Nanobody design against the flagellar protein FliS

The starting design is a 114-residue nanobody (VHH) that sits against a helical face of the bacterial flagellar protein FliS, touching it with all three CDR loops. Every structure and outcome described here is computed, and none has been measured.

Target sequence: MANAYGKARQRFVEQEIMNAPVQKLVLMVYDLIITSLQKGDIFKARSAIKELIDGLDFENGGEVAKNLMSLYEYAYRLIGENQIEEASKVFEELREAWVQAFFPNGY

Starting nanobody: QVQLVESGGGLVQVGGSLRLSCVVSGSISSLSAVGWYRQAPGKRREMVADIGHDGSIDYAGSVKGRFTISRDNAKKTSYLQMNNVKPEDTGVYYCRLLFVKEYWGQGTQVTVSS

A model of the two together, with the target as the first chain:
């Protein structure tokens, strides 16, 4: 097996139904970023943001993928500028909207 | 769930003014991008005005200087102020919210009469 992230990314691209493992994985990464920022683990937070960026599907994601890219890059920059609370707020708001959009009956 | 409701459309004379509003129901982030699009009969839907997550504003060239987009995050509302309207501004105007999903209103008709 060559690359666990490559295999997961390929599953993202191959699935047309957006409600199951893909949407849950993104939520878990949002939680990882928030927790890492709370603990001051800047490396883990930034690495997880890069994984979110790498997982974006610009071919099928359209304007949403471009918008998420822009938000992720913004938060990555905030962390580099030591604006940790603002970066955390970005992901807290993303998480809340993600749950509302893809898990309306709870998660 | 997120719903967008446009209001303020109607009949307006050439050279007149009209203000469109879009109210978002549901929980949304102030980091959402908001925009207004329009579609004339037999034409593609086109961007009219947009406010990005960073507050940057963009207008279609055909409306620049005549239309103004604004937002009130506390009221979850975006506005399109249409001044000096022209016949080519006739169409259905849609508000759009962009964050983790792209949401559209059902549209409001604007008709510019001479």
């Amino acid at each position: 097996m060559a690359n666990a992230y490559g295999k997961a990314r390929q599953r993202f691209v191959e699935q047309e139904i957006m409600n199951a493992p893909v949407q849950k994985l993104v939520l878990m990464v949002y939680d990882l970023i928030i927790t890492s920022l709370q603990k001051g683990d800047i490396f883990k937070a930034r690495s997880a943001i890069k994984e979110l960026i790498d997982g974006l599907d610009f071919e099928n994601g359209g304007e949403v993928a471009k918008n998420l890219m822009s938000l992720y890059e913004y938060a990555y920059r905030l962390i580099g500028e030591n604006q940790i609370e603002e970066a955390s707020k970005v992901f807290e708001e993303l998480r809340e909207a993600w749950v509302q959009a893809f898990f309306p009956n709870g998660y | 769930q997120v719903q967008l409701v446009e209001s303020g459309g109607g009949l307006v004379q050439v050279g007149g003014s009209l203000r469109l509003s879009c109210v978002v129901s549901g929980s949304i982030s102030s980091l959402s991008a908001v925009g207004w699009y329009r579609q004339a009969p037999g034409k593609r839907r086109e961007m009219v005005a947009d406010i990005g997550h960073d507050g940057s504003i963009d207008y279609a060239g055909s409306v620049k200087g005549r239309f103004t987009i604004s937002r009130d995050n506390a009221k979850k509302t975006s506005y399109l102020q249409m001044n000096n309207v022209k016949p080519e501004d006739t169409g259905v105007y849609y508000c759009r919210l962009l964050f983790v999903k792209e949401y559209w209103g059902q549209g409001t008709q604007v008709t510019v009469s001479s």

Residues are numbered sequentially along each chain, with no antibody numbering scheme. In the nanobody's CDR1, Ser27 hydrogen-bonds to target Glu96 and Gln100, Ser29 bonds to target Glu93, and Leu31 rests on target Val90. His53 in CDR2 bonds to target Ser70 and lies against Leu71 and Tyr74. CDR3 lays Leu98, Phe99, Val100 and Lys101 across a largely hydrophobic stretch of the target that includes Val64, Leu71, Leu94, Ala97, Trp98, Ala101 and Phe102. Each variant is made from the best design so far and compared with it, and all substitutions are in the nanobody.

The first variant, L31S with L98F, is a much poorer predicted binder than the starting design. Leu31 had covered target Val90, and Leu98 had lain against target Glu63, Val64 and Asn67. With one shrunk and the other enlarged, the nanobody cannot be placed reliably, and either change could be responsible.

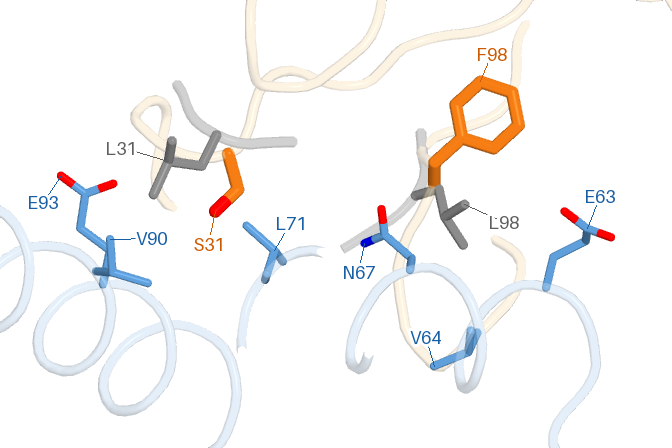
L98F and L31S, laid onto the earlier pose near target Val64, Asn67 and Val90, with old side chains gray, new ones orange and target residues blue. Each close-up shows one of several predicted models, with close polar atoms joined by dashes; the discussion ignores those that don't recur across predictions.

S27F with I28V, both in CDR1, scores above the starting design and is carried forward. Phe27 gives up the serine's hydrogen bond to target Glu96 but spreads its ring over Glu93, Glu96 and Ala97, keeping the backbone bond to Gln100. Glutamates have nonpolar stems that a ring can cover, which may explain the gain. Position 28 has no steady target contact with either residue, though an indirect effect on the loop cannot be excluded.

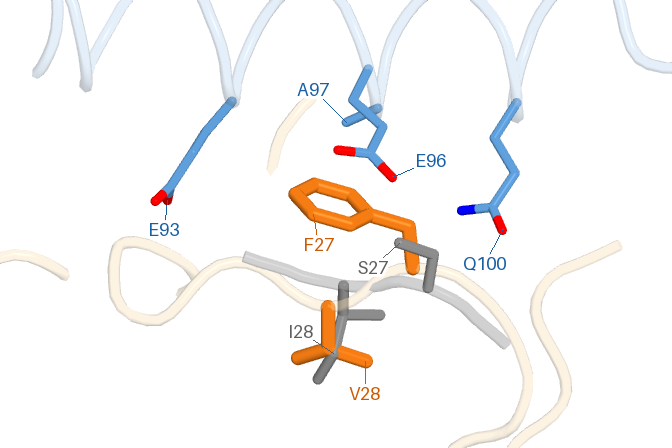
S27F and I28V with target Glu93, Glu96, Ala97 and Gln100.

With G26Y, the modelled interface deteriorates sharply. Gly26 only grazed target Gln100, whereas the tyrosine lies against it and bonds to the backbone of target Glu96. Next door, however, the nanobody's Phe27 loses its contact with target Ala97 and its backbone bond to Gln100. The loop may need glycine's flexibility to seat that ring.

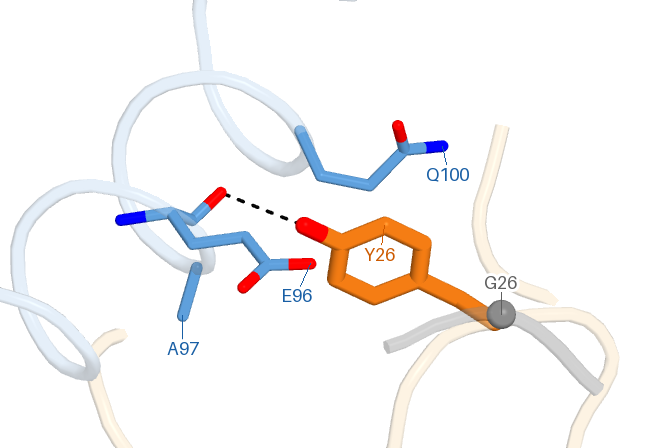
G26Y with target Glu96, Ala97 and Gln100.

F27S with F99L scores about level with the best design so far and is not kept. Ser27 retains only the backbone bond to target Gln100. Leu99 still reaches target Leu94 and Ala97 and keeps its backbone bond to Asn67, but falls short of Leu71 and Glu93. The nanobody's Leu31 gains a contact with target Glu93 as Ser29 loses one. The contacts do not explain why removing both rings costs so little.

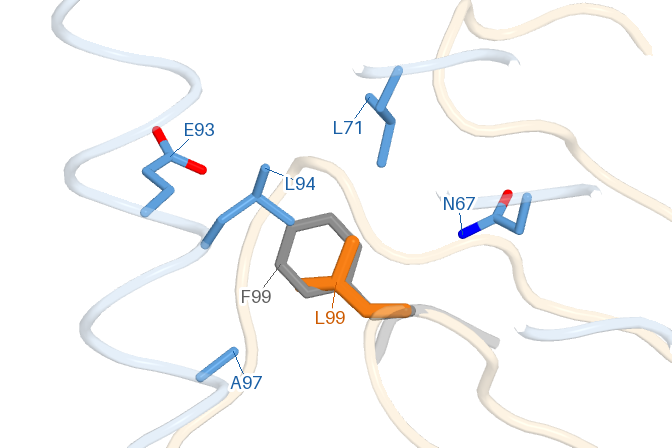
F99L with target Asn67, Leu71, Glu93, Leu94 and Ala97.

L31Y is expected to enhance affinity, and it becomes part of the best design so far. Leucine touched target Leu71 and Val90. Tyrosine keeps both, extends to Lys89 and Glu93, and hydrogen-bonds to Glu86. The nanobody's Ser30 also begins bonding to target Glu93 through both side chain and backbone. A ring with a polar tip seems well suited to this hydrophobic patch with a charged rim.

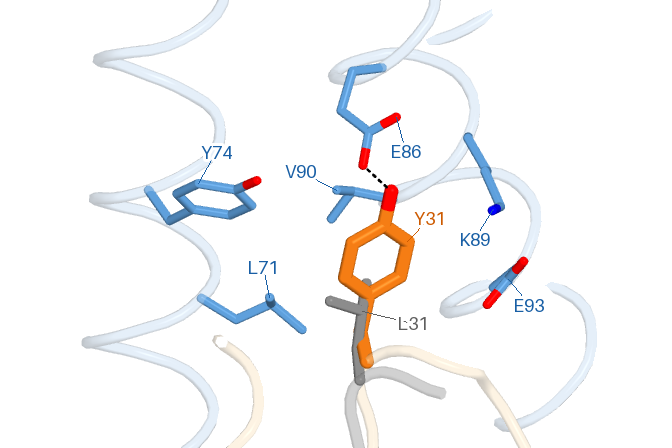
L31Y with target Leu71, Glu86, Lys89, Val90 and Glu93.

A33L with V100G scores far below the best design so far. Ala33 had no steady contact, and the leucine only brushes target Asn67. Gly100 makes a backbone bond to Asn67 but gives up the valine's contacts with target Ala97 and Trp98. The nanobody's Val2, Tyr31 and His53 also lose interactions. Uncovering that hydrophobic surface is a plausible cause, although the two substitutions are not separated.

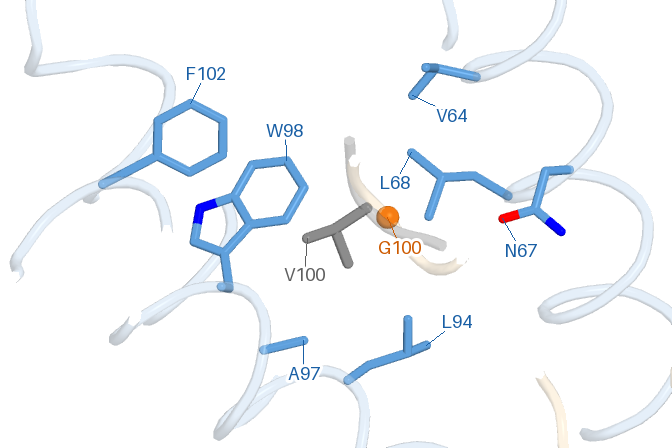
V100G with target Asn67, Leu94, Ala97 and Trp98.

Combining F27M and K101N gives a much poorer predicted binder. The ring over target Glu93, Glu96 and Ala97 becomes a flexible chain, and the lysine that lay against target Ala101 becomes short and polar. No dependable binding geometry emerges, so neither change can be singled out.

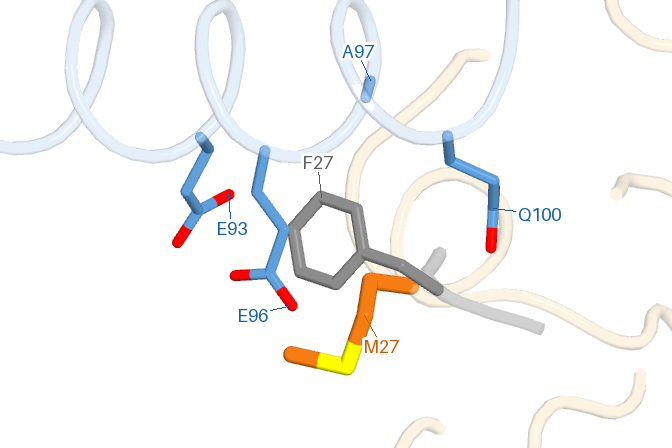
F27M, laid onto the earlier pose, with target Glu93, Glu96, Ala97 and Gln100.

Y31R is expected to reduce affinity. Arginine keeps the contact with target Leu71 and turns to hydrogen-bond with Tyr74, leaving Glu86, Lys89, Val90 and Glu93. The bonds from the nanobody's Ser30 to target Glu93 go too. Despite the nearby glutamates, no salt bridge forms, which suggests that covering this patch matters more than matching its charge.

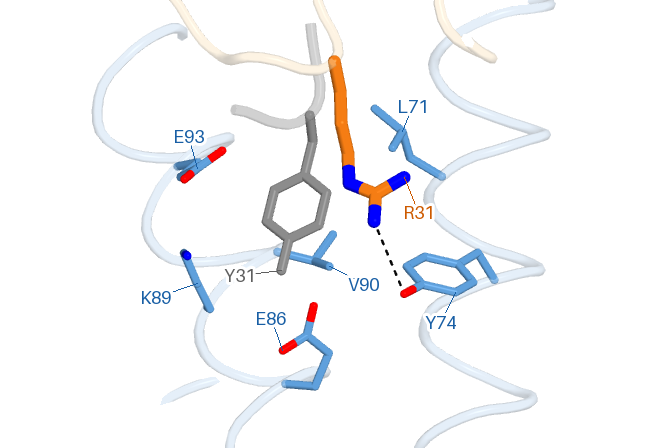
Y31R with target Leu71, Tyr74, Glu86, Val90 and Glu93.

The CDR3 substitution L98P scores far below the best design so far and leaves the nanobody's position uncertain. Proline lacks the reach that brought leucine to target Glu63, Val64 and Asn67. It also restricts the backbone and removes an amide hydrogen, so it may distort the loop.

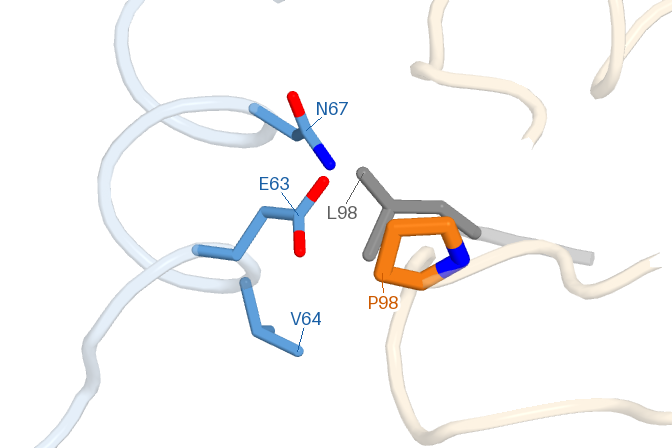
L98P with target Glu63, Val64 and Asn67.

When Y31L is paired with V100I, the modelled interface deteriorates greatly. Ile100 touches target Ala97 and Trp98 just as valine did. Leu31 keeps only target Val90, and the nanobody's Ser30 again loses its bonds to target Glu93. This reverses the earlier gain from tyrosine, though the extra bulk of isoleucine may add to the loss.

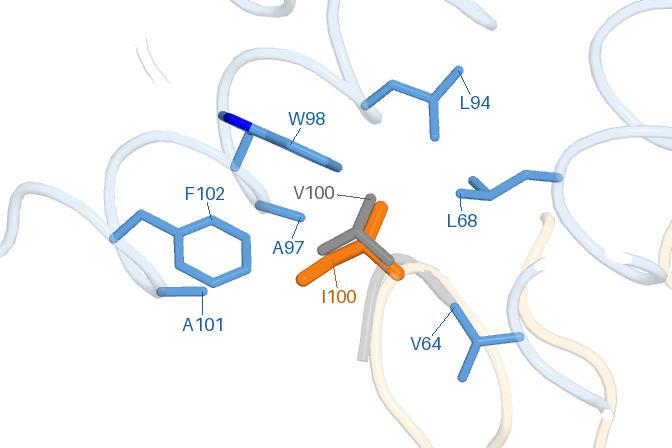
V100I with target Leu94, Ala97, Trp98 and Phe102.

S29H makes a far poorer predicted binder, with no reliable placement on the target. Ser29 sat against target Glu93 and hydrogen-bonded to it. Histidine can also donate a hydrogen bond, but its ring is probably too large for this spot.

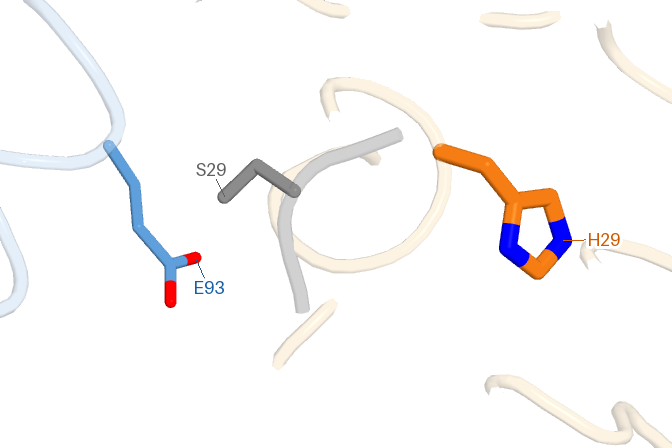
S29H, laid onto the earlier pose, with target Glu93.

S29N, a smaller change at the same position, is also expected to reduce affinity greatly. Asparagine makes only glancing contact with target Glu93, while the nanobody's Ser30 loses its side-chain bond to that glutamate and Tyr31 loses touch with target Lys89. Polarity alone appears insufficient here, and the short reach of serine's hydroxyl seems to matter.

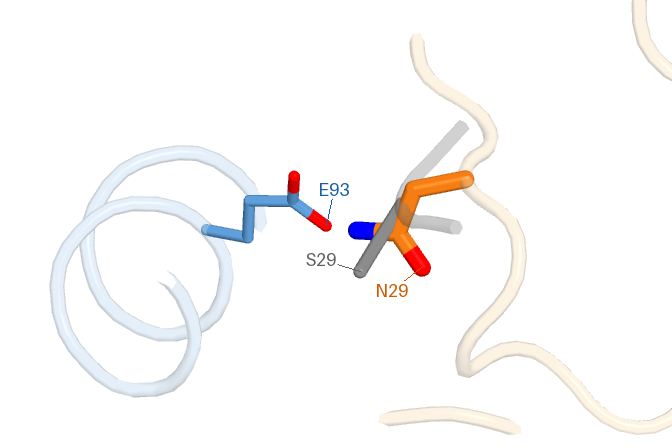
S29N with target Glu93.

F27L scores far below the best design so far, and the complex can no longer be modelled with confidence. A branched side chain may fit over target Glu93, Glu96 and Ala97 less well than a flat ring. Yet serine was tolerated here alongside F99L, before Tyr31 was introduced, so lost contact area is an incomplete explanation.

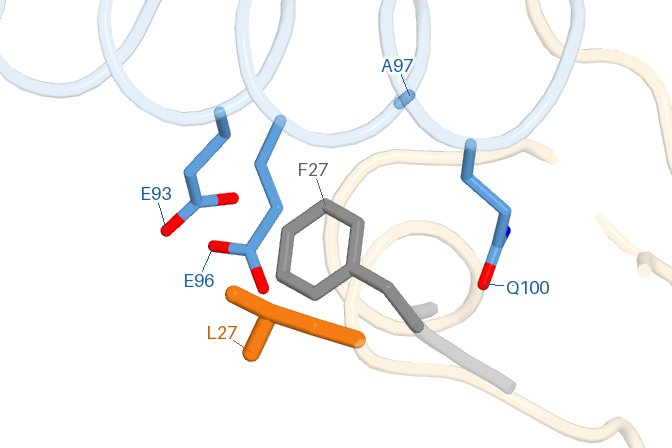
F27L, laid onto the earlier pose, with target Glu93, Glu96, Ala97 and Gln100.

S30E is a much poorer predicted binder, again without a trustworthy pose. Ser30 bonded to target Glu93 through its hydroxyl and its backbone. Glutamate removes the hydroxyl and brings a negative charge toward an acidic residue, so repulsion is a likely cause.

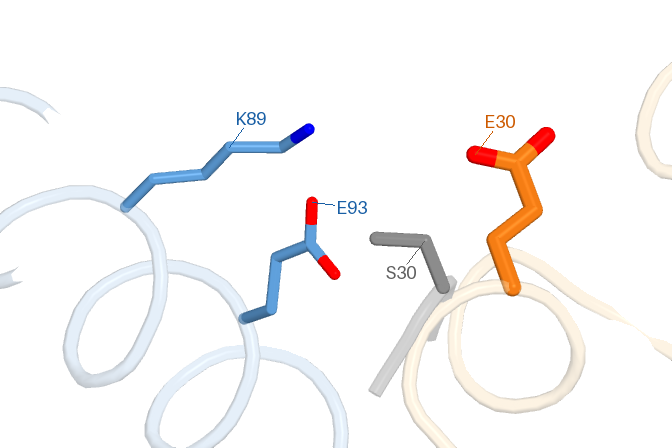
S30E, laid onto the earlier pose, with target Lys89 and Glu93.

With F27H, the modelled interface deteriorates. Histidine stays against target Glu96 but loses Glu93, Ala97 and the backbone bond to Gln100. The nanobody's Ser30 also stops bonding to target Glu93, and a new contact between its Lys101 and target Phe102 does not compensate. The smaller, more polar ring seems to seat CDR1 less well than phenylalanine does.

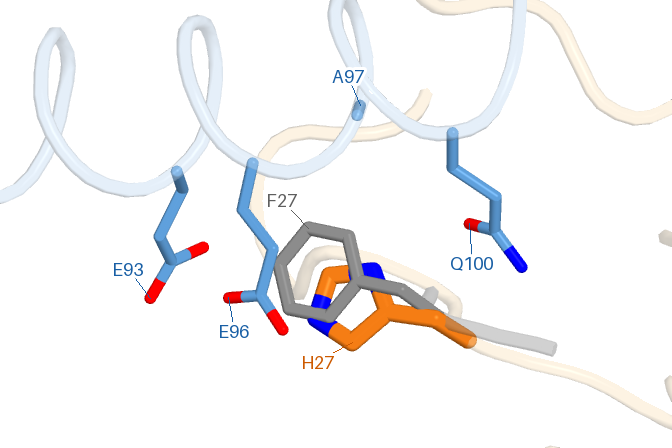
F27H with target Glu93, Glu96, Ala97 and Gln100.

S30D with F99N is expected to reduce affinity substantially. Asp30 forms a salt bridge with target Lys89 and keeps the backbone bond to Glu93, but places its charge close to that glutamate. Asn99 keeps the backbone bond to target Asn67 while losing the ring's contacts with Leu71, Glu93, Leu94 and Ala97. Both charge repulsion and lost hydrophobic contact may contribute.

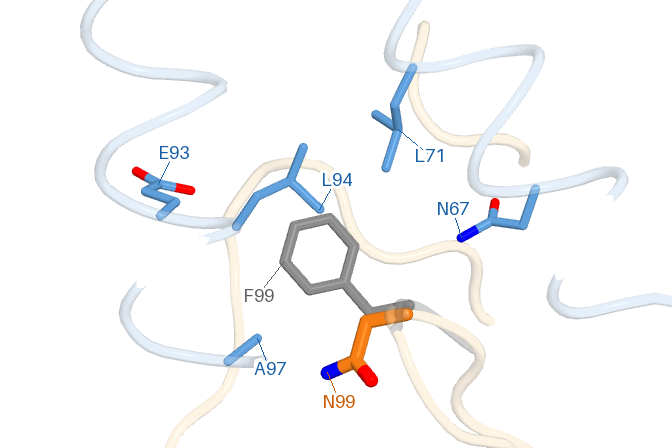
F99N with target Asn67, Leu71, Glu93, Leu94 and Ala97.

S29D with F99N likewise scores far below the best design so far, and its orientation on the target is unresolved. An acid replaces the serine that bonded to target Glu93, and a polar amide replaces the ring against target Leu71, Leu94 and Ala97. Both look chemically unsuitable, but their shares of the loss are unknown.

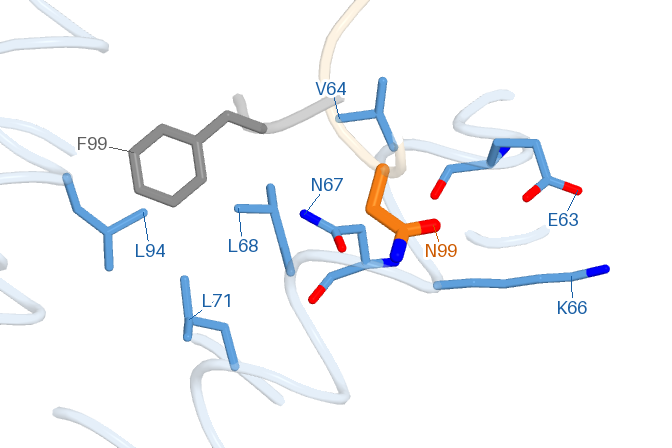
F99N, laid onto the earlier pose, with target Asn67, Leu68, Leu71 and Leu94.

H53F with K101V is a better predicted binder and is kept. Phe53 trades the histidine's hydrogen bond to target Ser70 for broader packing against Ser70, Leu71 and Tyr74. Val101 touches target Phe102 as well as Ala101, where the lysine in the preceding design reached only Ala101. The nanobody's Phe99 loses its backbone bond to target Asn67. Added nonpolar contact probably outweighs the lost bonds, though neither substitution is tested alone.

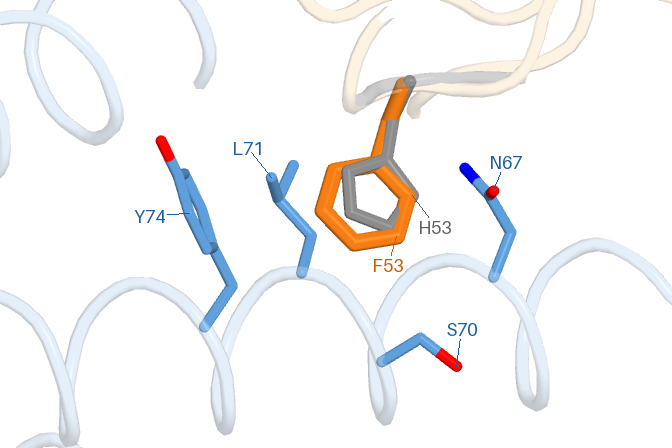
H53F with target Asn67, Ser70, Leu71 and Tyr74.

This variant is the best design overall. It carries S27F, I28V, L31Y, H53F and K101V, has a confidently modelled interface, and is a far better predicted binder than the starting design.

Final nanobody: QVQLVESGGGLVQVGGSLRLSCVVSGFVSSYSAVGWYRQAPGKRREMVADIGFDGSIDYAGSVKGRFTISRDNAKKTSYLQMNNVKPEDTGVYYCRLLFVVEYWGQGTQVTVSS

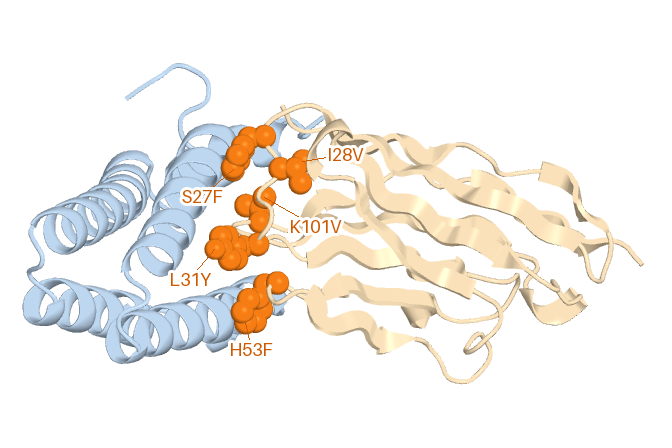
The final complex, with the target pale blue, the nanobody pale orange and side chains that differ from the start as orange spheres.

Against FliS, the predictions favor a CDR1 built around target Glu93. Serines at nanobody positions 29 and 30 hydrogen-bond to it, flanked by Phe27 over target Glu96 and Ala97 and by Tyr31 over target Leu71, Tyr74, Lys89 and Val90. Tyrosine at 31 is the one gain traced to a single substitution, and its bond to target Glu86 is absent from the final model, so its packing may matter most.

Elsewhere they favor nonpolar side chains: Phe53 against target Leu71 and Tyr74, Leu98 at target Val64, Phe99 (or possibly leucine) at target Leu94 and Ala97, Val100 at target Trp98, and Val101 at target Ala101 and Phe102. At the edge, the nanobody's Arg96 forms a salt bridge with target Glu63, while its Glu102 lies close to that same negative charge.

The predictions argue against acidic or larger residues at nanobody positions 29 and 30, tyrosine in place of Gly26, leucine or histidine at 27, arginine at 31 and proline at 98. On the weaker evidence of paired substitutions, they also argue against making position 99 polar or removing the side chain at 100.